# An antibody Fv against a DUF1508 domain-containing protein

The target is a DUF1508 domain-containing protein, or possibly one domain of it.

Target sequence: MAAGKKFATIENHETNRRATCHYSSEWGEFTVRFFKGTEHQAGADYKTTDRVDALNTATHWSNEHGR

Starting Fv, with VH and VL each numbered sequentially: VH: QVQLQESGPGLVKPSETLSLTCTVSGGSISSGNHWWGWIRQPPGKGLEWIGSIDKSGDTFYNPSLKSRVTISVDTSKNQFSLKMNSMTAADTAVYYCARDGEYSGRLRIYVPGSGFVYWGQGTLVTVSS VL: QSALTQPPSVSGAPGQRVAISCTGSSANIGGSNLFHWYQQLPRTAPKLLIYGNSNRPSGVPDRFSGSQSGTSASLVITGLQPEDEADYFCQSTGSNSPAIVFGTGTKVTVL

A model of the two together, with the target as the first chain:
């Protein structure tokens, strides 16, 4: 399924990690995409129906070093 | 310092389309991942969010207005724009453009509804025959 | 859906304390617990006054403070000054969608 419209970007310039949160109104679903720099971590997309869960997951990913 | 300026016609006939442009200076729409919003205020009344856009062209709209509103961005001109179809007298208002804030710290978090930090001066749009 | 509810007006004498309530419900903001406040002087654009419930942007005097409980928020002005006479709006963001919701607005009058 398409990830939906991006509504949040979380960046950590110290770790070069970034995450984006997307919302699909058609499916009522949030998707988190994970990046190291500009590189999308294919196959790691996280899906949830809870906006807060999406934001927390994106935040946790962006805080991590070297994973 | 980021500055925003609305431009467009002050008078629109009923049933016609409003077209407004917000020109950004002192900063760049393509720098960072901020959300850029349109907000209106009928004379003597409260604020109503119309919609917001980011540099990638992702948009979110007030559900009550969504059917008649299109917001667009042109990063090469450092502008974003509002079109609102089927204008009526009830749409008479001061129209503001504004930049949404970010949460800053170790992380930078760009999400709609972080608080509008920079506002244009506003432009009155009157809908009248 | 409706705006967040604020009293239409509050008043106080110079030096006094006034408080402005901002009431949401599960129906319009879901479980959101983040509120912002704006001051709007006559014929000017709104100015961000408080963000994230209680944080003051640079340049906002510490006599302005905000707080939140559940789906409601409060703005308090202590040491009320004549220049505080303005309209005040709260804002929240829906927890289940990226929609932005403003309060109905409160006129503060300095007696």
């Amino acid at each position: 399924m398409a990830a939906g419209k991006k509504f949040a970007t979380i960046e950590n310039h110290e770790t070069n990690r970034r995450a984006t949160c997307h919302y699909s109104s058609e499916w009522g679903e949030f998707t988190v995409r994970f990046f190291k720099g500009t590189e999308h971590q294919a196959g790691a997309d996280y899906k949830t129906t809870d906006r807060v869960d999406a934001l927390n997951t994106a935040t946790h990913w962006s805080n991590e070093h070297g994973r | 310092q980021v500055q925003l300026q609305e431009s467009g016609p002050g008078l629109v006939k009923p049933s016609e389309t409003l077209s407004l442009t917000c020109t950004v200076s002192g900063g760049s729409i393509s720098s960072g991942n901020h959300w850029w919003g349109w907000i209106r205020q009928p004379p003597g009344k409260g604020l109503e969010w119309i919609g917001s856009i980011d540099k990638s062209g992702d948009t979110f709209y007030n559900p009550s207005l969504k059917s008649r509103v299109t917001i667009s961005v042109d990063t090469s001109k450092n502008q974003f724009s509002l079109k609102m179809n089927s204008m009526t007298a009830a749409d008479t208002a001061v129209y503001y453009c504004a930049r949404d804030g970010e949460y800053s710290g170790r992380l930078r978090i760009y999400v709609p509804g972080s608080g509008f930090v920079y506002w244009g001066q506003g432009t009155l749009v009157t809908v009248s025959s | 859906q409706s705006a967040l509810t604020q009293p239409p007006s509050v008043s106080g004498a110079p030096g006094q304390r006034v408080a402005i309530s901002c009431t949401g419900s599960s129906a319009n903001i879901g479980g959101s617990n983040l509120f912002h406040w704006y001051q709007q002087l006559p014929r000017t654009a709104p100015k961000l006054l408080i963000y994230g419930n209680s944080n003051r942007p640079s340049g906002v005097p510490d006599r302005f403070s905000g707080s939140q409980s559940g789906t409601s928020a409060s703005l308090v002005i202590t040491g009320l000054q004549p220049e505080d006479e303005a309209d005040y709006f709260c804002q929240s963001t829906g927890s289940n969608s990226p929609a932005i919701v403003f309060g109905t607005g409160t006129k503060v009058t300095v007696l």

Every structure and every effect on binding described here is a model's prediction, presumably reasonable but not measured.

## The VH loops along the target's N-terminal strand

Step 1 makes VH D58Y/L107W in the starting design, our reference. VH D58, in CDR-H2, rests against target K6, while VH L107, in CDR-H3, lies against target I10, N12, T59, S62 and N63. Predicted affinity is much lower, and the model cannot place the Fv reliably. Tryptophan may crowd its site, and tyrosine removes an acid beside a lysine, but the two effects cannot be separated.

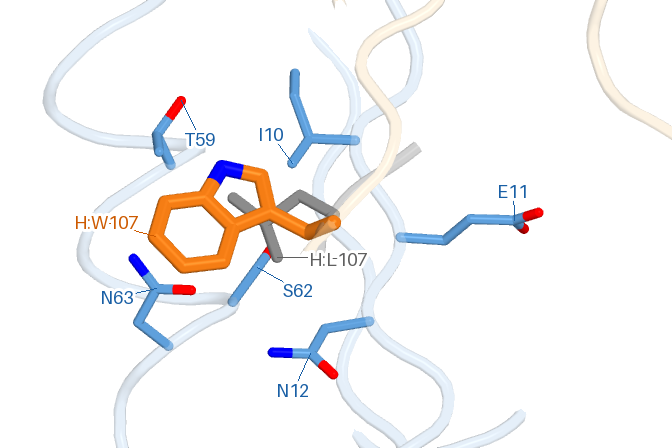
VH L107W near target I10, N12, T59, S62 and N63, with the old side chain in gray, the new one in orange and target residues in blue. The close-ups each come from a single predicted structure, whose polar contacts are dashed; the text counts only contacts that most of the models share.

Step 2 pairs the same leucine with a neighbor, as VH L107T/Y110R. VH Y110 lies against target T9 and hydrogen-bonds to it backbone to backbone, as a paired strand would. This design badly underperforms in silico, and its docking is uncertain. Either trading the ring for a flexible cation or putting a branched polar residue at VH 107 could be responsible.

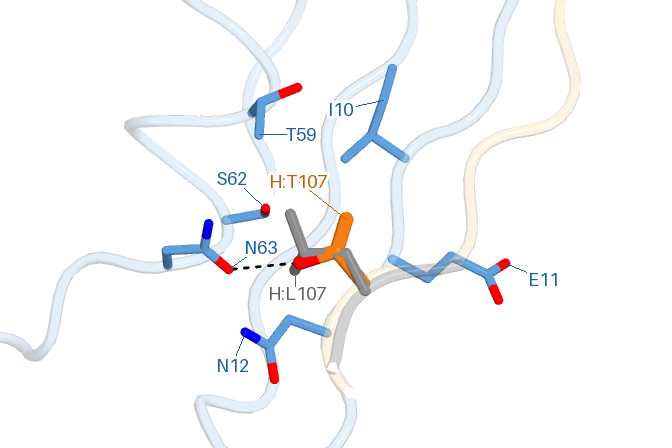
VH L107T with target I10, E11, N12, T59, S62 and N63.

Step 3 is VH W35T, in CDR-H1, where the tryptophan covers target K6 and F7 and hydrogen-bonds to the F7 backbone. Computed binding goes down, with no dependable model of the complex. Threonine is probably too short to replace either the indole's broad surface or its hydrogen bond.

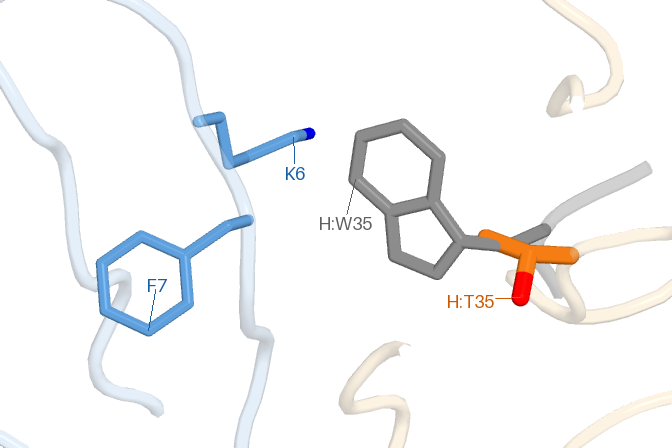
VH W35T beside target K6 and F7.

Step 4 combines VH Y110N with VL S95Q. The tyrosine is the one paired with target T9, and the serine, in CDR-L3, only grazes target R51. The result is far lower predicted affinity and no trustworthy placement. I suspect the loss of the ring, since the serine has so little contact to lose, but this pair does not prove it.

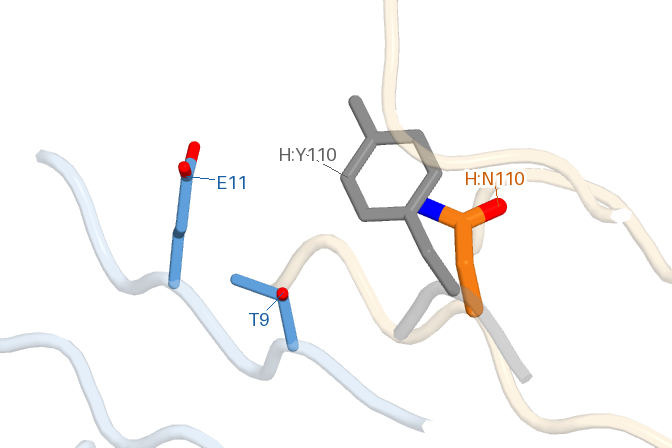
VH Y110N near target T9 and E11.

Step 5 makes VH L107D alone, replacing the leucine that sits between the target's I10 and N12 and its helix at T59, S62 and N63. The variant underperforms the reference in silico. The aspartate still touches target I10 and hydrogen-bonds to N12, S62 and N63, and VL N96 and S97 engage target Y23, but VH D54 loses its salt bridge to target K6. The new hydrogen bonds may not repay the cost of stripping water from a carboxylate.

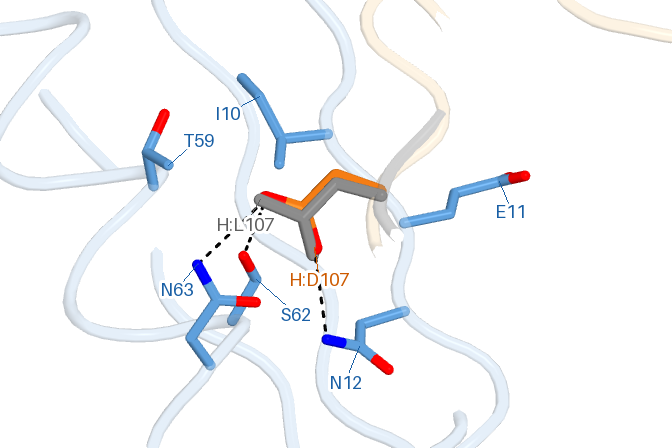
VH L107D among target I10, N12, T59, S62 and N63.

Step 6 replaces the flanking arginines with VH R106L/R108S. VH R106 forms a salt bridge with target E14, and VH R108 pairs through its backbone with target E11. Computed binding stays about level, and the reference stands. The new leucine touches target E14 and pairs with the H13 backbone, while the serine keeps the E11 bond and adds one to H13. Elsewhere, gains at target L55, R51 and Y23 come with loss of the VH D54 salt bridge and of VH L107's contact with target T59 and S62. These changes may cancel, and neither arginine looks indispensable.

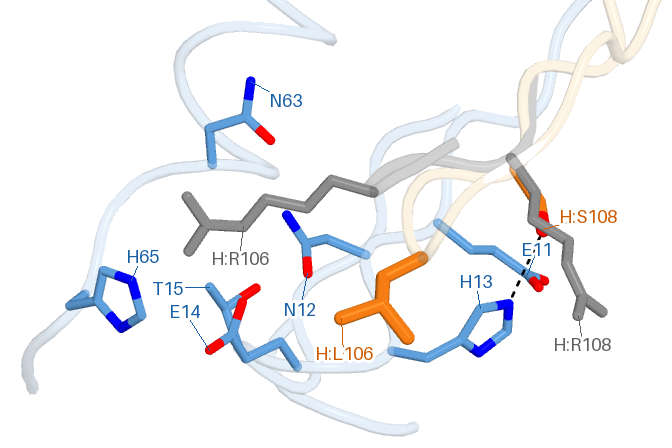
VH R106L/R108S with target E11, N12, H13, E14 and N63.

Step 7, VH R106K/L107R, alters both the partner of target E14 and the leucine wedged between strand and helix. Predicted affinity is lower, and the binding geometry is left uncertain. Lysine keeps the charge, so a long cation next to target I10 is the likelier culprit, though it is not tested alone.

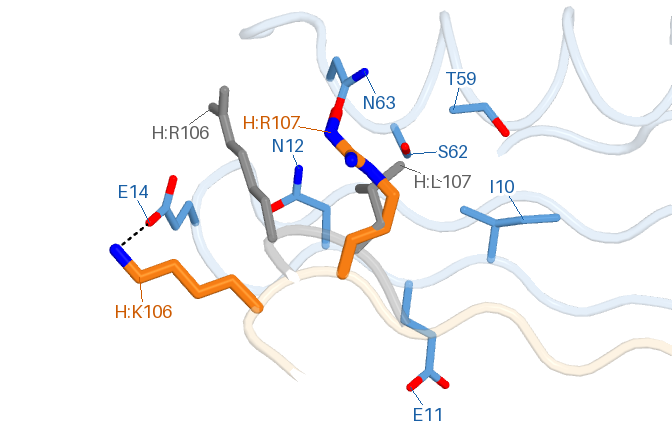
VH R106K/L107R near target I10, N12, E14, T59 and N63.

Step 8 returns to the tryptophan over target K6 and F7 with VH W35E. Computed binding goes down sharply, and the model settles on no reliable arrangement. An acid could in principle pair with K6, but like threonine it lacks the ring and its donor to the F7 backbone, and its charge probably suits the face of F7 poorly.

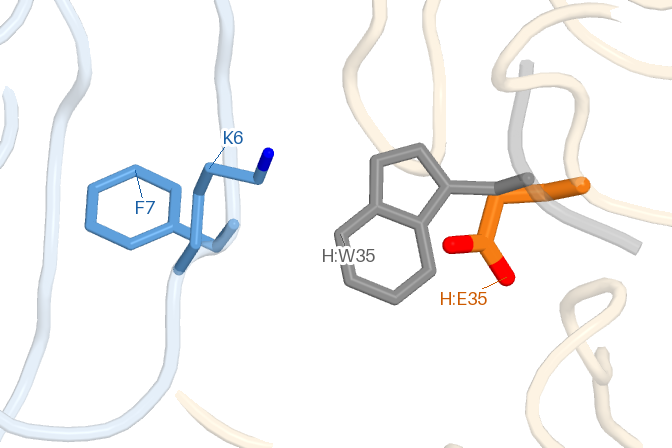
VH W35E beside target K6 and F7.

Step 9 is VH V111T, at a CDR-H3 valine that contacts target F7 and A8. Predicted affinity hardly moves, so the valine stays. Threonine keeps the A8 contact and hydrogen-bonds to the F7 backbone, while VL S97 and P98 settle against target Y23. With nearly the same shape, it seems to trade nonpolar contact for polar contact evenly.

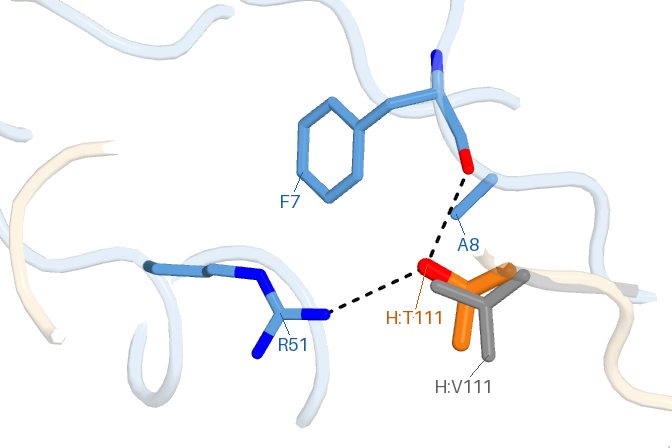
VH V111T with target F7, A8 and R51.

## CDR-L3 and the base of CDR-H3

Step 10 makes VL S95P/N96T. Both original residues are peripheral, the serine brushing target R51 and the asparagine brushing target Y23 and F30. In silico the pair performs much like the reference and is not kept. Proline remains only lightly in touch with R51, and threonine makes a backbone hydrogen bond to Y23, apparently worth little at this edge.

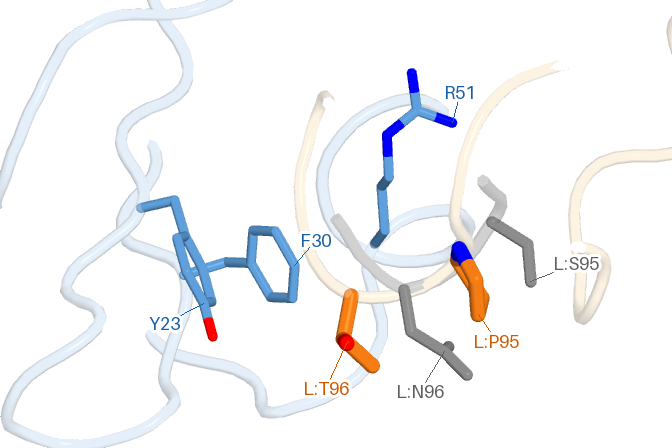
VL S95P/N96T near target Y23, F30 and R51.

Step 11 is VH G101L, near the start of CDR-H3, where the glycine has no persistent contact with the target. Predicted affinity is higher, and this design becomes the reference. The leucine makes no lasting contact either. VL N96, S97 and P98 engage target Y23, and VH V111 leaves target F7. Similar Y23 contacts appear in steps that bring no benefit, so they do not readily explain the gain. Replacing a flexible glycine may steady the loop.

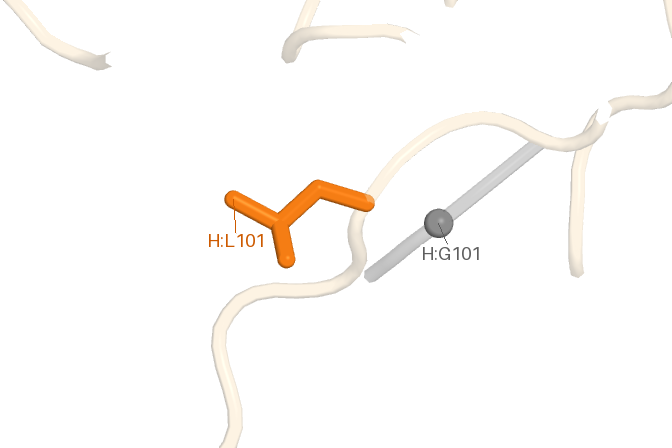
VH G101L, with no target residue close enough to be drawn.

## Contacts from target K5 to the helices

Step 12 combines VH T59S with VL T93V. The CDR-H2 threonine hydrogen-bonds through its backbone to target K5, and the CDR-L3 threonine hydrogen-bonds to target R51. The pair outperforms the reference in silico, and both edits are carried forward. Serine preserves the K5 bond, while valine now leans against R51. The arginine's long side chain may suit a nonpolar neighbor, but neither edit can be credited alone.

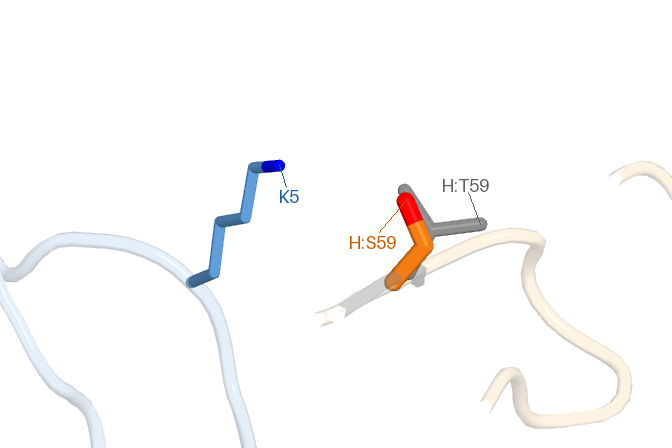
VH T59S beside target K5.

Step 13 makes VH Y110M by itself, at the tyrosine whose backbone pairs with target T9. Computed binding goes down by a large margin. Methionine keeps that bond and lies against T9, yet VH N33 loses its hold on target T9 and E11, and VH D54 its salt bridge to target K6. The ring probably braces the surrounding loops, which would also fit the earlier losses in designs with arginine or asparagine here.

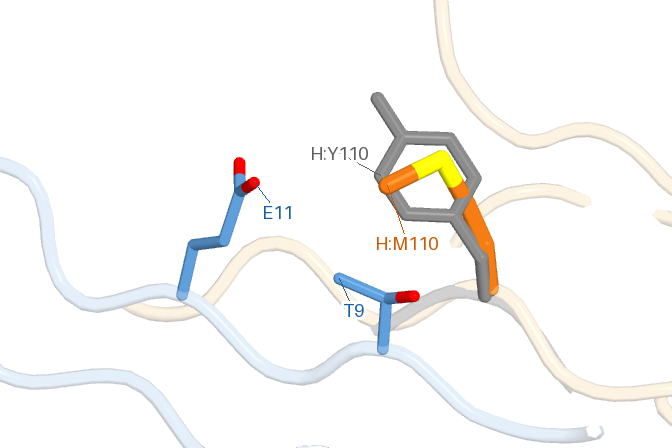
VH Y110M near target T9 and E11.

Step 14 is VL S95R, at a serine that now shares a backbone hydrogen bond with target R51. Predicted affinity is essentially unchanged, and the serine stays. Arginine keeps that bond, lies along target D50 and V52 and forms a salt bridge with D50. Meanwhile, hydrogen bonds from VH N33 to target E11 and from VL N96 to target Y23 disappear, perhaps offsetting the new ion pair.

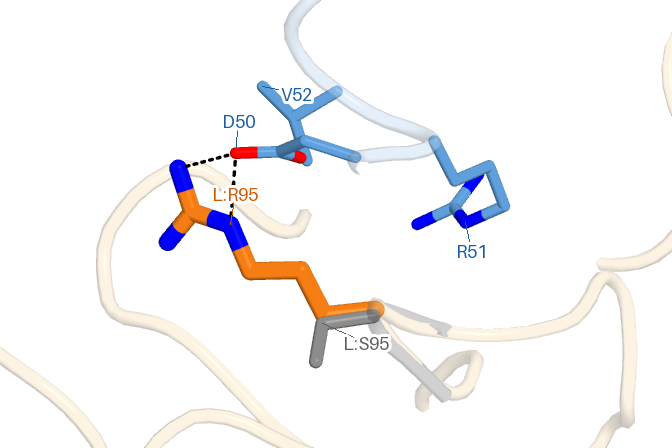
VL S95R with target D50, R51 and V52.

Step 15 makes VH L107A, at the leucine still set against target I10, N12, T59, S62 and N63. Computed binding goes up, giving a new reference. Alanine only skims target I10, E11, N12 and N63. VH R106 and R108 let go of target H13, VH R106 moves against target N63 and hydrogen-bonds to its backbone, and VH D58 gains a salt bridge with target K6. A small, uncharged side chain probably lets the loop seat better, consistent with the poorer showing of designs carrying larger or more polar replacements.

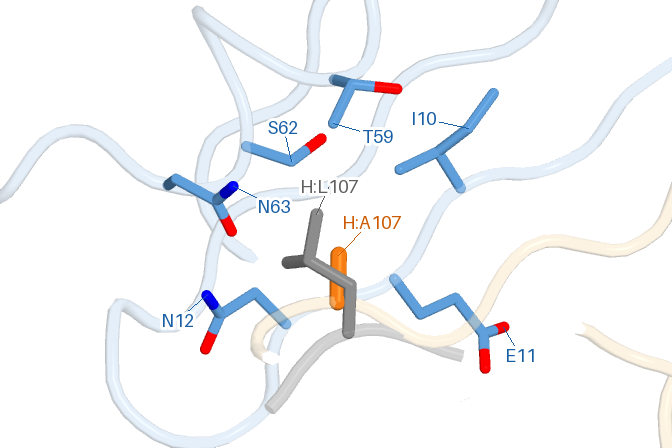
VH L107A among target I10, E11, N12, T59, S62 and N63.

Step 16, VH S59E, revisits the residue whose backbone bonds to target K5. The variant ties with the reference in silico and is not adopted. The backbone bond persists and VH D58 rests against target K5 and K6, but the glutamate forms no salt bridge. This position appears to work mainly through its main chain.

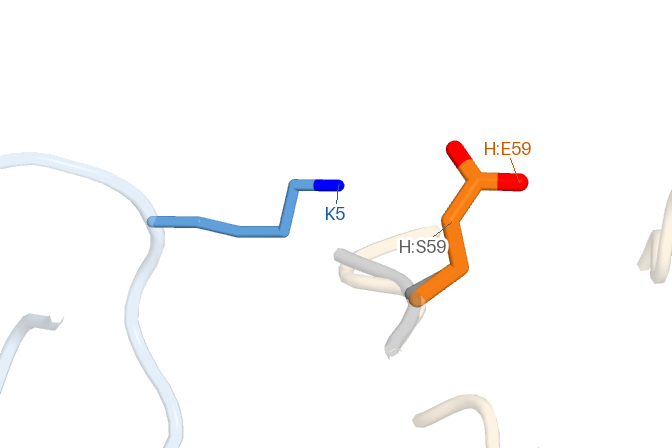
VH S59E beside target K5.

Step 17 is VL N33H, in CDR-L1, where the asparagine hydrogen-bonds to target R51. Predicted affinity comes out lower, so the asparagine stays. Histidine holds no consistent contact with the target, although the VH P112 backbone picks up a bond to R51. The bulkier ring probably cannot reproduce the amide's geometry.

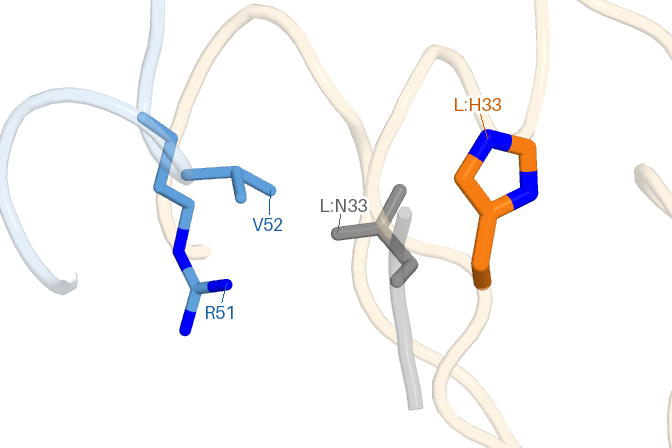
VL N33H near target R51 and V52.

## The interface as a whole

The best design is the one from step 15, carrying VH T59S/G101L/L107A and VL T93V. Its predicted affinity is much higher than the starting design's, and its interface is modelled with confidence.

Final Fv: VH: QVQLQESGPGLVKPSETLSLTCTVSGGSISSGNHWWGWIRQPPGKGLEWIGSIDKSGDSFYNPSLKSRVTISVDTSKNQFSLKMNSMTAADTAVYYCARDLEYSGRARIYVPGSGFVYWGQGTLVTVSS VL: QSALTQPPSVSGAPGQRVAISCTGSSANIGGSNLFHWYQQLPRTAPKLLIYGNSNRPSGVPDRFSGSQSGTSASLVITGLQPEDEADYFCQSVGSNSPAIVFGTGTKVTVL

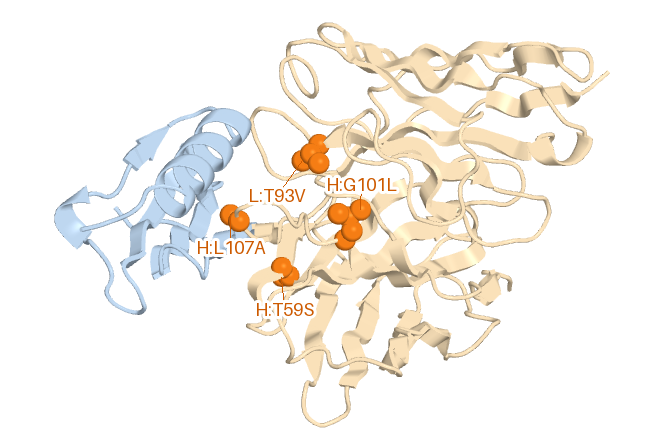
The final complex, with the target in pale blue, the Fv in pale orange and side chains that differ from the start as orange spheres.

The predictions favor a binder that follows the target's strand from K5 to N12. VH S59, Y110 and R108 bond through their backbones to target K5, T9 and E11, with VH N33 also holding T9 and E11. The clearest side-chain needs are tryptophan at VH 35, over target K6 and F7, and tyrosine at VH 110. In the best model, the acids VH D54 and D58 pair with target K6, while VH F60, I109, V111 and P112 cover the nonpolar surface around target F7, A8 and I10.

Between strand and helix, the predictions prefer a small, uncharged residue at VH 107, and leucine over glycine at VH 101, away from the contact surface. At target R51 they favor the amide of VL N33, with VL V93 alongside, although that valine is only tested together with VH S59.

The changes to avoid are replacing VH W35 or Y110 with nonaromatic residues, putting charge or probably extra bulk at VH 107, and placing histidine at VL 33. Added polar contacts at target D50, Y23 or the F7 backbone bring no clear computed benefit, so a new contact is best judged together with what the rest of the interface gives up.